# An antibody Fv against the RelB antitoxin

Let's begin with the surface that the antibody covered. The target was the addiction module antitoxin RelB from Desulfobacterales, possibly just one domain of it. The binding site took in its N-terminal tail and first strand, a neighbouring pair of strands with the turn between them, and one side of a helix. It offered a mixture of charged side chains, aromatic rings and exposed backbone.

Here is the target sequence: MAYRLIYHADVKNTDLPKIDNKNKAMIKRAIKEHLAMQPEKYGSPLRRTLKGYWKLRVGDYRVIFKISGYDIFILGIMNRKSVYSQINKRVVVQ

And here is the starting Fv: VH: QVHLVQSGAEVKKPGASVKVSCKASGYTFTDFYMHWVRQAPGQRLEWMGWINNDLGTTRYSQKFQDRVTITRDTSASTAYMELSSLRSEDTAVYYCALSPLTPEIRALIIWGQGTMVTVSS VL: DIVMTQSPDSLAVSLGERATINCKSSQNLFQSVVQKYYLAWYQQKPGQPPKLLFYWASTRYSGVPDRFSGSGSGTDFTLTISSLQAEDVAVYYCHQSYGRPDTFGGGTKVEIK

Folding the sequences together gives this model.
Amino acid sequence: MAYRLIYHADVKNTDLPKIDNKNKAMIKRAIKEHLAMQPEKYGSPLRRTLKGYWKLRVGDYRVIFKISGYDIFILGIMNRKSVYSQINKRVVVQ
Amino acid sequence: QVHLVQSGAEVKKPGASVKVSCKASGYTFTDFYMHWVRQAPGQRLEWMGWINNDLGTTRYSQKFQDRVTITRDTSASTAYMELSSLRSEDTAVYYCALSPLTPEIRALIIWGQGTMVTVSS
Amino acid sequence: DIVMTQSPDSLAVSLGERATINCKSSQNLFQSVVQKYYLAWYQQKPGQPPKLLFYWASTRYSGVPDRFSGSGSGTDFTLTISSLQAEDVAVYYCHQSYGRPDTFGGGTKVEIK
Repeated sequence: MAYRLIYHADVKNTDLPKIDNKNKAMIKRAIKEHLAMQPEKYGSPLRRTLKGYWKLRVGDYRVIFKISGYDIFILGIMNRKSVYSQINKRVVVQ
Repeated sequence: QVHLVQSGAEVKKPGASVKVSCKASGYTFTDFYMHWVRQAPGQRLEWMGWINNDLGTTRYSQKFQDRVTITRDTSASTAYMELSSLRSEDTAVYYCALSPLTPEIRALIIWGQGTMVTVSS
Repeated sequence: DIVMTQSPDSLAVSLGERATINCKSSQNLFQSVVQKYYLAWYQQKPGQPPKLLFYWASTRYSGVPDRFSGSGSGTDFTLTISSLQAEDVAVYYCHQSYGRPDTFGGGTKVEIK
């Protein structure tokens, strides 16, 4: 039973254009096979400023997401070395 | 123009299976979910499930999850719904309908013409 | 399952008068991450597939006449036809796409009085 995916606008507009086709295909396959099916099994929960969010590791990339009911909100798809310095700008501050 | 064309009416006996096709034209097939919704005579609309046309992932109504299979062929811009172990109460018009992946309005913006499936002994 | 309850089941309205259709959900339909209600309205005429009128409770779909309006929040939603026309005779359905599964209301048949 698959989750419905909701993409943050910057995923399409900013994140995906920076990623080559080989890595896009690998990320798409991981989303299809793992994230959309069993997000809590394949994801790792995040803490502190990203509490309530999760990460999925795909090679050098991280998919940052939140589980909300039967939906997965994908906040960002970024290189592991830059994800945490950039992703907090997209989180609604509590 | 964007539209959906479904396969023709079917008459089936109880215990059989039916497979309805839904061919899309006038848009990028992989930008949408394809939903299947049925309506028995004089009854409300009943959602059966969707397929993400891009990823191929599916979600089924719990009522149908052991009897329904939704698939798609992206090269043919066509989705399929197969319902097995048919009963007389499965007699209905079966619709395919699209909702966009983005923006996620979750409303069914384009509908097929419907396929009547009659299950009788 | 989220139960969608429409009222009334049928409604007879004189031409040019207001028709009001109510829909109540058993759960709040607000998706807080995206700040939208996942509630839609459809019109269905005999022998035809449904036609989308509104999504996100109050957002008009392209080509829908101005006499139609959608409103509501939480669990209570309303479709209003401000001045009924002959072509508006149909069955109207609300639809939630918040939960699993999607569910529809029982429909409201609108007729000319």

Nothing I'll describe was measured in an experiment; the structures and the effects on binding are all computational predictions. I'll number residues sequentially along each chain, with no antibody numbering scheme. Each variant was built on, and compared with, the best design up to that point, which I'll call the baseline.

## CDR-H2 and the target helix

Here's my read on heavy-chain D54T: probably a large loss in affinity. Asp54, in CDR-H2, had formed a salt bridge with Lys28 on the target helix. With threonine there, the complex could no longer be placed with confidence, so I can't tell you what the new side chain touched. Threonine is polar but uncharged, which points to the lost charge pair as a likely cause.

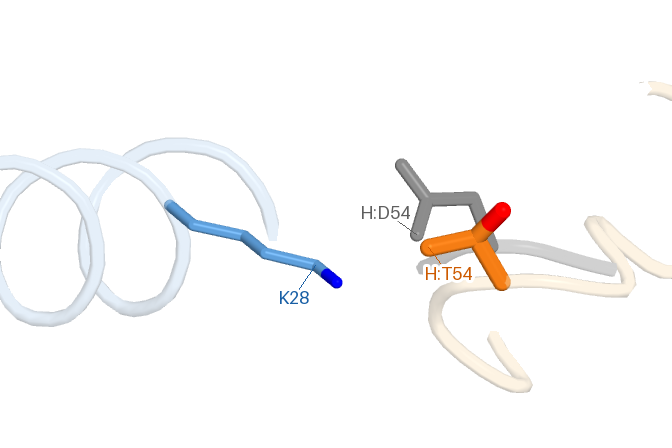
Heavy-chain D54T near target Lys28, with the variant laid onto the baseline pose, the old side chain in gray, the new one in orange and the target in blue. Each close-up shows one of several predicted models, with close polar atoms joined by dashes; the text follows the consensus of the predictions, so the two can differ.

With heavy-chain D54L/E104W, predicted binding dropped sharply. Besides the bridge from Asp54, this variant gave up Glu104 in CDR-H3, which had paired with target Arg4 and rested against both Arg4 and Ile6. Two acids that faced positive charges became hydrophobic residues, and no reliable pose emerged. Because they changed together, I can't divide the blame.

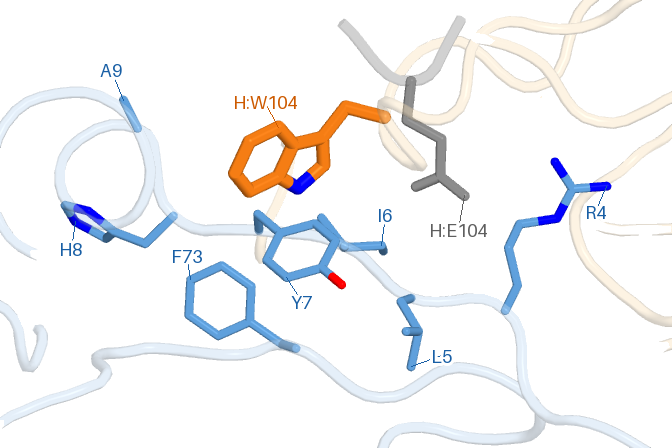
Heavy-chain E104W, laid onto the baseline pose, beside the target stretch from Arg4 to Ala9 and Phe73.

The calculation for heavy-chain D54I suggested much poorer binding. Isoleucine has nothing to offer the charged tip of target Lys28, and again the binding geometry was left uncertain. Every replacement for Asp54 had removed its negative charge and fared badly, so I infer that the salt bridge helped hold the antibody in place. The starting design remained the baseline.

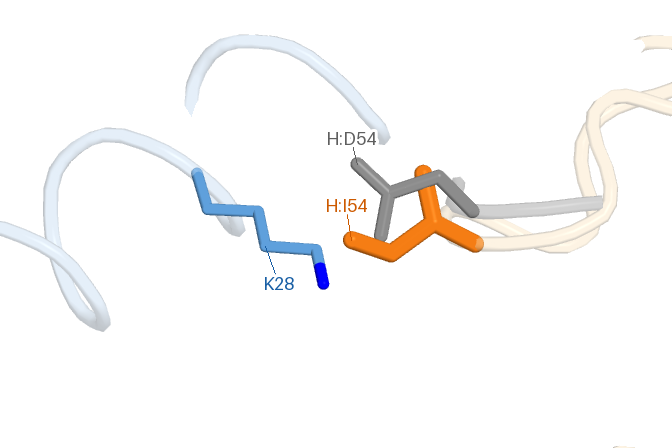
Heavy-chain D54I next to target Lys28, laid onto the baseline pose.

## The light chain and the paired strands

My read on light-chain V33L/D102Q was a probable steep fall in affinity. Val33, in CDR-L1, had leaned on target Phe73, while Asp102, in CDR-L3, had only grazed target Arg4. The variant gave no trustworthy pose and was dropped. The longer leucine may have fitted poorly against the ring, or losing an acid near an arginine may have hurt, but neither substitution was tested alone.

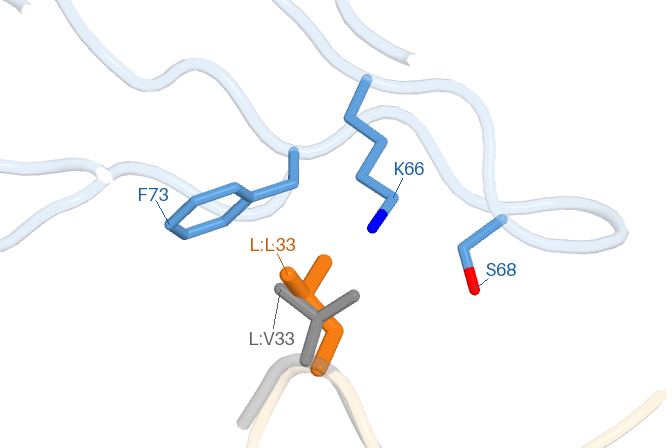
Light-chain V33L, laid onto the baseline pose, with target Lys66, Ser68 and Phe73.

Light-chain Q31R brought a large drop in modelled binding. Gln31, in CDR-L1, had hydrogen-bonded to target Ser68 and Asp71. You might expect an arginine to welcome that aspartate, yet the model could not settle on a pose. Perhaps the site suited a shorter, neutral amide that can both donate and accept hydrogen bonds. Glutamine stayed.

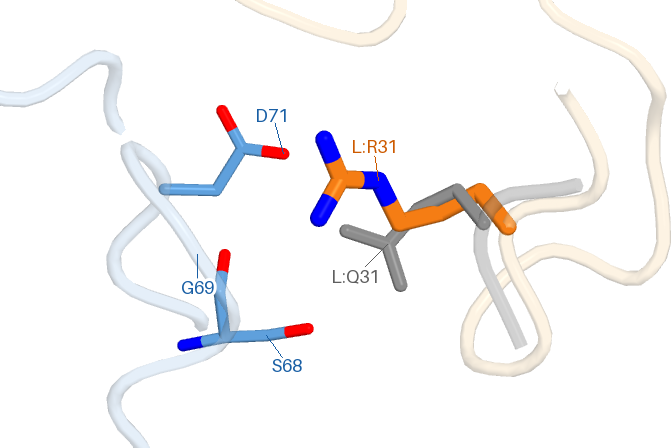
Light-chain Q31R, laid onto the baseline pose, beside target Ser68, Gly69 and Asp71.

## Around Arg4 and the N terminus

The prediction for heavy-chain R106G was far better binding. Arg106, in CDR-H3, had made a salt bridge with target Asp71, but it had also pressed against target Arg4, putting two positive charges close together. Glycine gave up the bridge and made only glancing contact with Arg4. Meanwhile, light-chain Tyr38 came to lie against Arg4, and the backbone of light-chain Ser97 formed a hydrogen bond to it.

My inference is that removing the repulsion and the bulk let Arg4 settle against the light chain, and that this was worth more than the bridge. So a salt bridge has to be judged along with everything else its side chain does. This variant became the baseline.

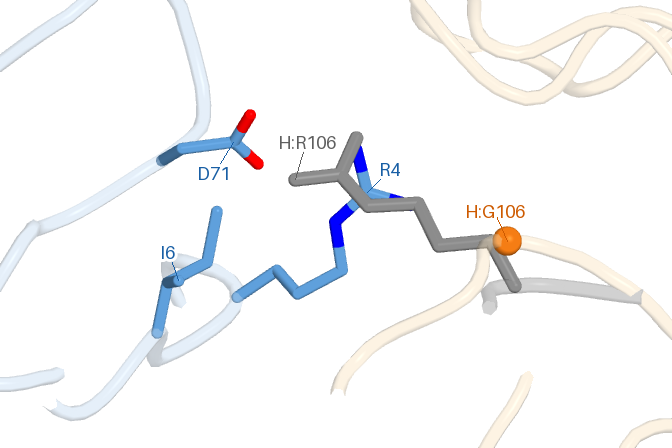
Heavy-chain R106G with target Arg4, Ile6 and Asp71.

Here's how I read light-chain P101Y: probably a gain in affinity. Neither the proline nor the tyrosine at this CDR-L3 position kept a steady contact with the target, so the contacts don't explain the result. Replacing proline may have let the loop take a more suitable shape, though that is conjecture. The tyrosine was carried forward alongside heavy-chain Gly106.

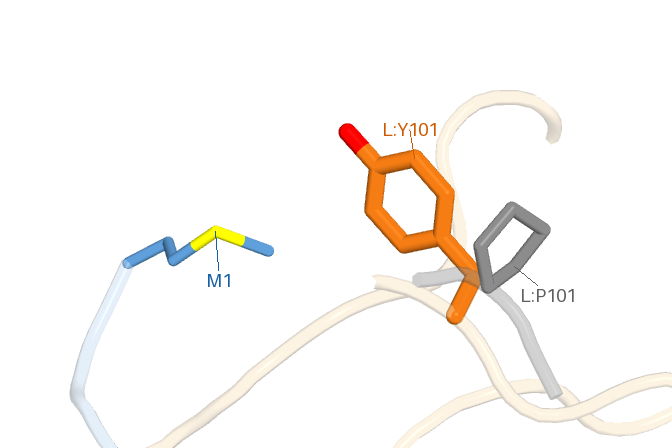
Light-chain P101Y and target Met1.

With light-chain R100K, binding held steady, according to the model. Arg100, in CDR-L3, had lain against target Met1 and Tyr70, and lysine kept only the contact with Tyr70. Both side chains are long and positively charged, and either can lie along an aromatic ring. The contact with Met1 apparently added little, and the baseline kept its arginine.

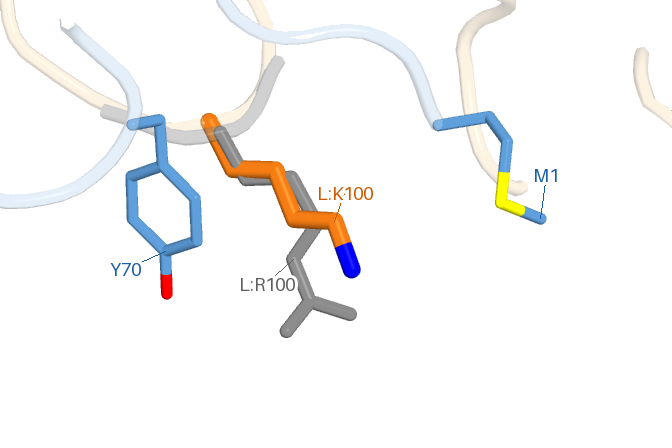
Light-chain R100K with target Met1 and Tyr70.

## The margins of the first strand and its neighbours

The calculation for light-chain S32T suggested essentially unchanged binding. Ser32, in CDR-L1, had just brushed target Ser68, and threonine made no lasting contact at all. An extra methyl group at the fringe of the interface seemed to matter little, so the substitution was not kept.

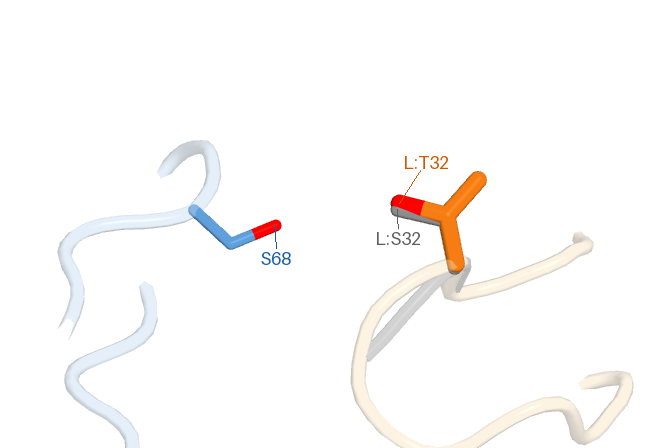
Light-chain S32T near target Ser68.

For heavy-chain E104F, my read was probably no real difference in affinity. Phenylalanine still lay against target Arg4 and Ile6, but could not make the glutamate's salt bridge. Elsewhere, light-chain Gln31 and Val34 gained contact with target Phe73. Against that, light-chain Gln31 lost its hydrogen bond to Asp71, light-chain Tyr38 left Arg4, and heavy-chain Thr58 lost its backbone hydrogen bond with Ala2.

Those gains and losses may have cancelled, and Glu104 stayed. Notice that this salt bridge looked dispensable, at least in this baseline, whereas the one to Lys28 had not.

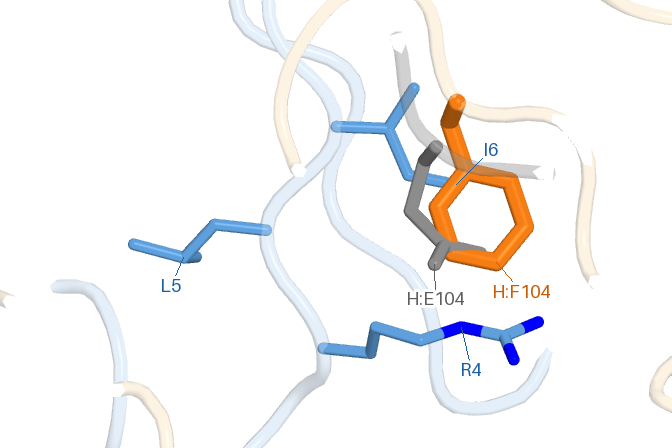
Heavy-chain E104F with target Arg4, Leu5 and Ile6.

## Along the target backbone and back to the helix

When heavy-chain P103I was combined with light-chain S97Q, predicted binding rose. Pro103, in CDR-H3, had made no steady contact. Isoleucine nestled against target Ile6 and Phe73, and its backbone hydrogen-bonded with that of Tyr7. Light-chain Gln97 simply kept the backbone hydrogen bond to Arg4 that serine had made.

The surroundings shifted too. Heavy-chain Leu101 gained its own backbone hydrogen bond with Tyr7, and light-chain Gln31 and Val34 closed onto Phe73. On the heavy chain, Trp50 and Thr58 lost their contacts with Ala2, and Glu104 stopped packing against Arg4.

Proline has no backbone NH and restricts a loop's shape, so replacing it plausibly let CDR-H3 pair with the target strand. Still, the two substitutions arrived together, and I can't credit either alone. Both entered the baseline.

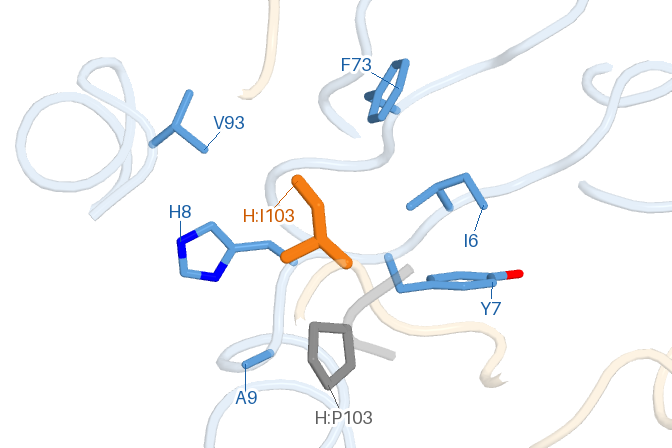
Heavy-chain P103I, with the old binder laid onto the new pose, among target residues including Ile6, Tyr7 and Phe73.

Modelling heavy-chain L101M suggested about the same binding. Methionine, like leucine, lay against target Tyr7 and kept the backbone hydrogen bond with it. That bond needs no particular side chain, and either hydrophobic residue could apparently cover the ring. Leucine was retained.

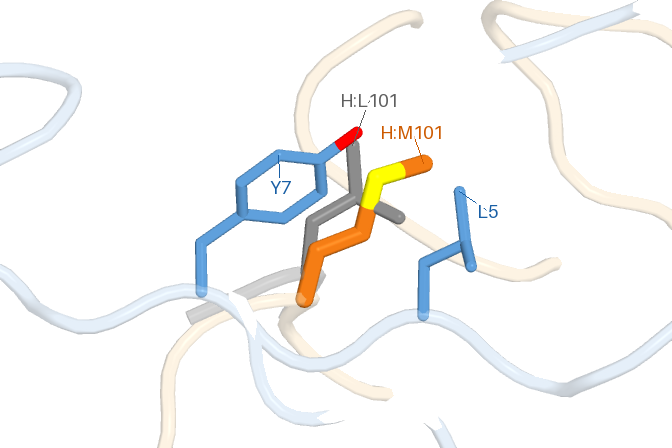
Heavy-chain L101M with target Leu5 and Tyr7.

My read on light-chain Y101V was that affinity probably didn't move. In this baseline, Tyr101 had come to rest on target Met1, while valine made no steady contact. Losing that contact at no apparent cost fits the idea that the earlier gain came from removing proline more than from adding a ring. Tyrosine remained.

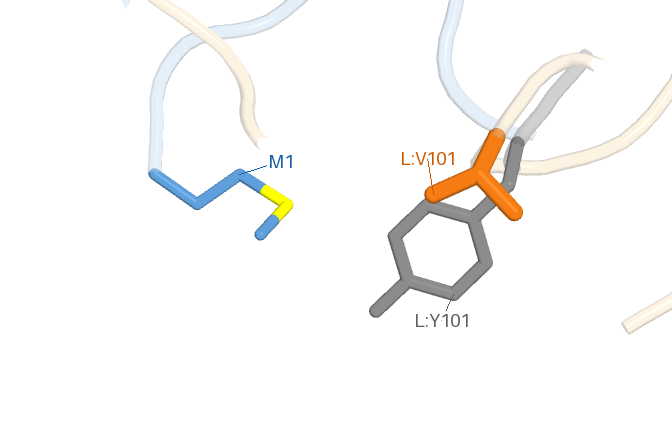
Light-chain Y101V and target Met1.

With heavy-chain L55I, modelled binding stayed level. Leu55, in CDR-H2, had lain across target Lys28 and Lys32, with a backbone hydrogen bond to Lys32. Isoleucine kept the packing and lost the bond. Lysines have long hydrocarbon stems, and either isomer seemed able to cover them, so the baseline was unchanged.

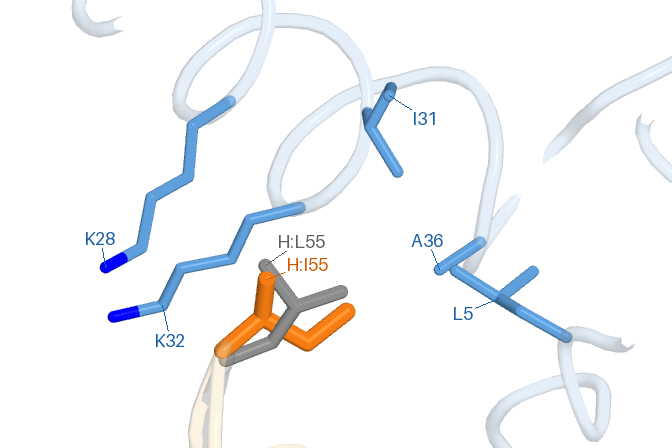
Heavy-chain L55I with target residues including Lys28, Ile31 and Lys32.

The prediction for heavy-chain I103E suggested no real change in binding. Glutamate gave up the contacts with target Ile6 and Phe73 and lay against His8 instead, but the backbone hydrogen bond with Tyr7 survived. Since two such different side chains did about equally well, I infer that the backbone pairing mattered more than the hydrophobic contact. Isoleucine stayed.

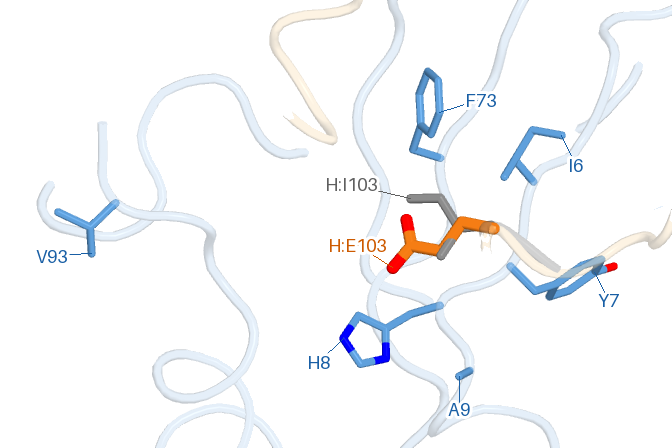
Heavy-chain I103E among target residues including Ile6, Tyr7, His8 and Phe73.

## The whole interface

The best design carried heavy-chain P103I/R106G and light-chain S97Q/P101Y. It was predicted to bind far better than the starting Fv, with a confidently modelled interface.

Here is its sequence: VH: QVHLVQSGAEVKKPGASVKVSCKASGYTFTDFYMHWVRQAPGQRLEWMGWINNDLGTTRYSQKFQDRVTITRDTSASTAYMELSSLRSEDTAVYYCALSPLTIEIGALIIWGQGTMVTVSS VL: DIVMTQSPDSLAVSLGERATINCKSSQNLFQSVVQKYYLAWYQQKPGQPPKLLFYWASTRYSGVPDRFSGSGSGTDFTLTISSLQAEDVAVYYCHQQYGRYDTFGGGTKVEIK

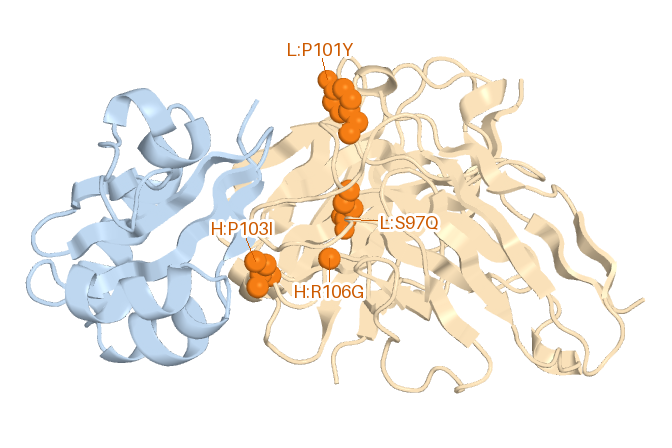
The whole final complex, with the target in pale blue, the binder in pale orange and the side chains that differ from the start as orange spheres.

So what did this target want? At the helix, the predictions favored an acid at heavy-chain 54 facing Lys28, with an aliphatic neighbour at 55 across the lysine stems. Around target Arg4, they favored room: glycine at heavy-chain 106 left it among the rings of heavy-chain Tyr33 and Trp50 and light-chain Tyr38, with a hydrogen bond from the backbone of light-chain 97.

Along the first strand, the favored design paired the backbone of heavy-chain 101 and 103 with target Tyr7, and tolerated other side chains at both positions. Over Ser68 and Phe73, it kept a neutral amide at light-chain 31 and compact valines at 33 and 34, though the valines were never tested individually.

The predictions argued against stripping the charge from heavy-chain 54, crowding Arg4 with another arginine, or placing arginine at light-chain 31. They also favored moving away from proline at light-chain 101 and, less certainly, at heavy-chain 103.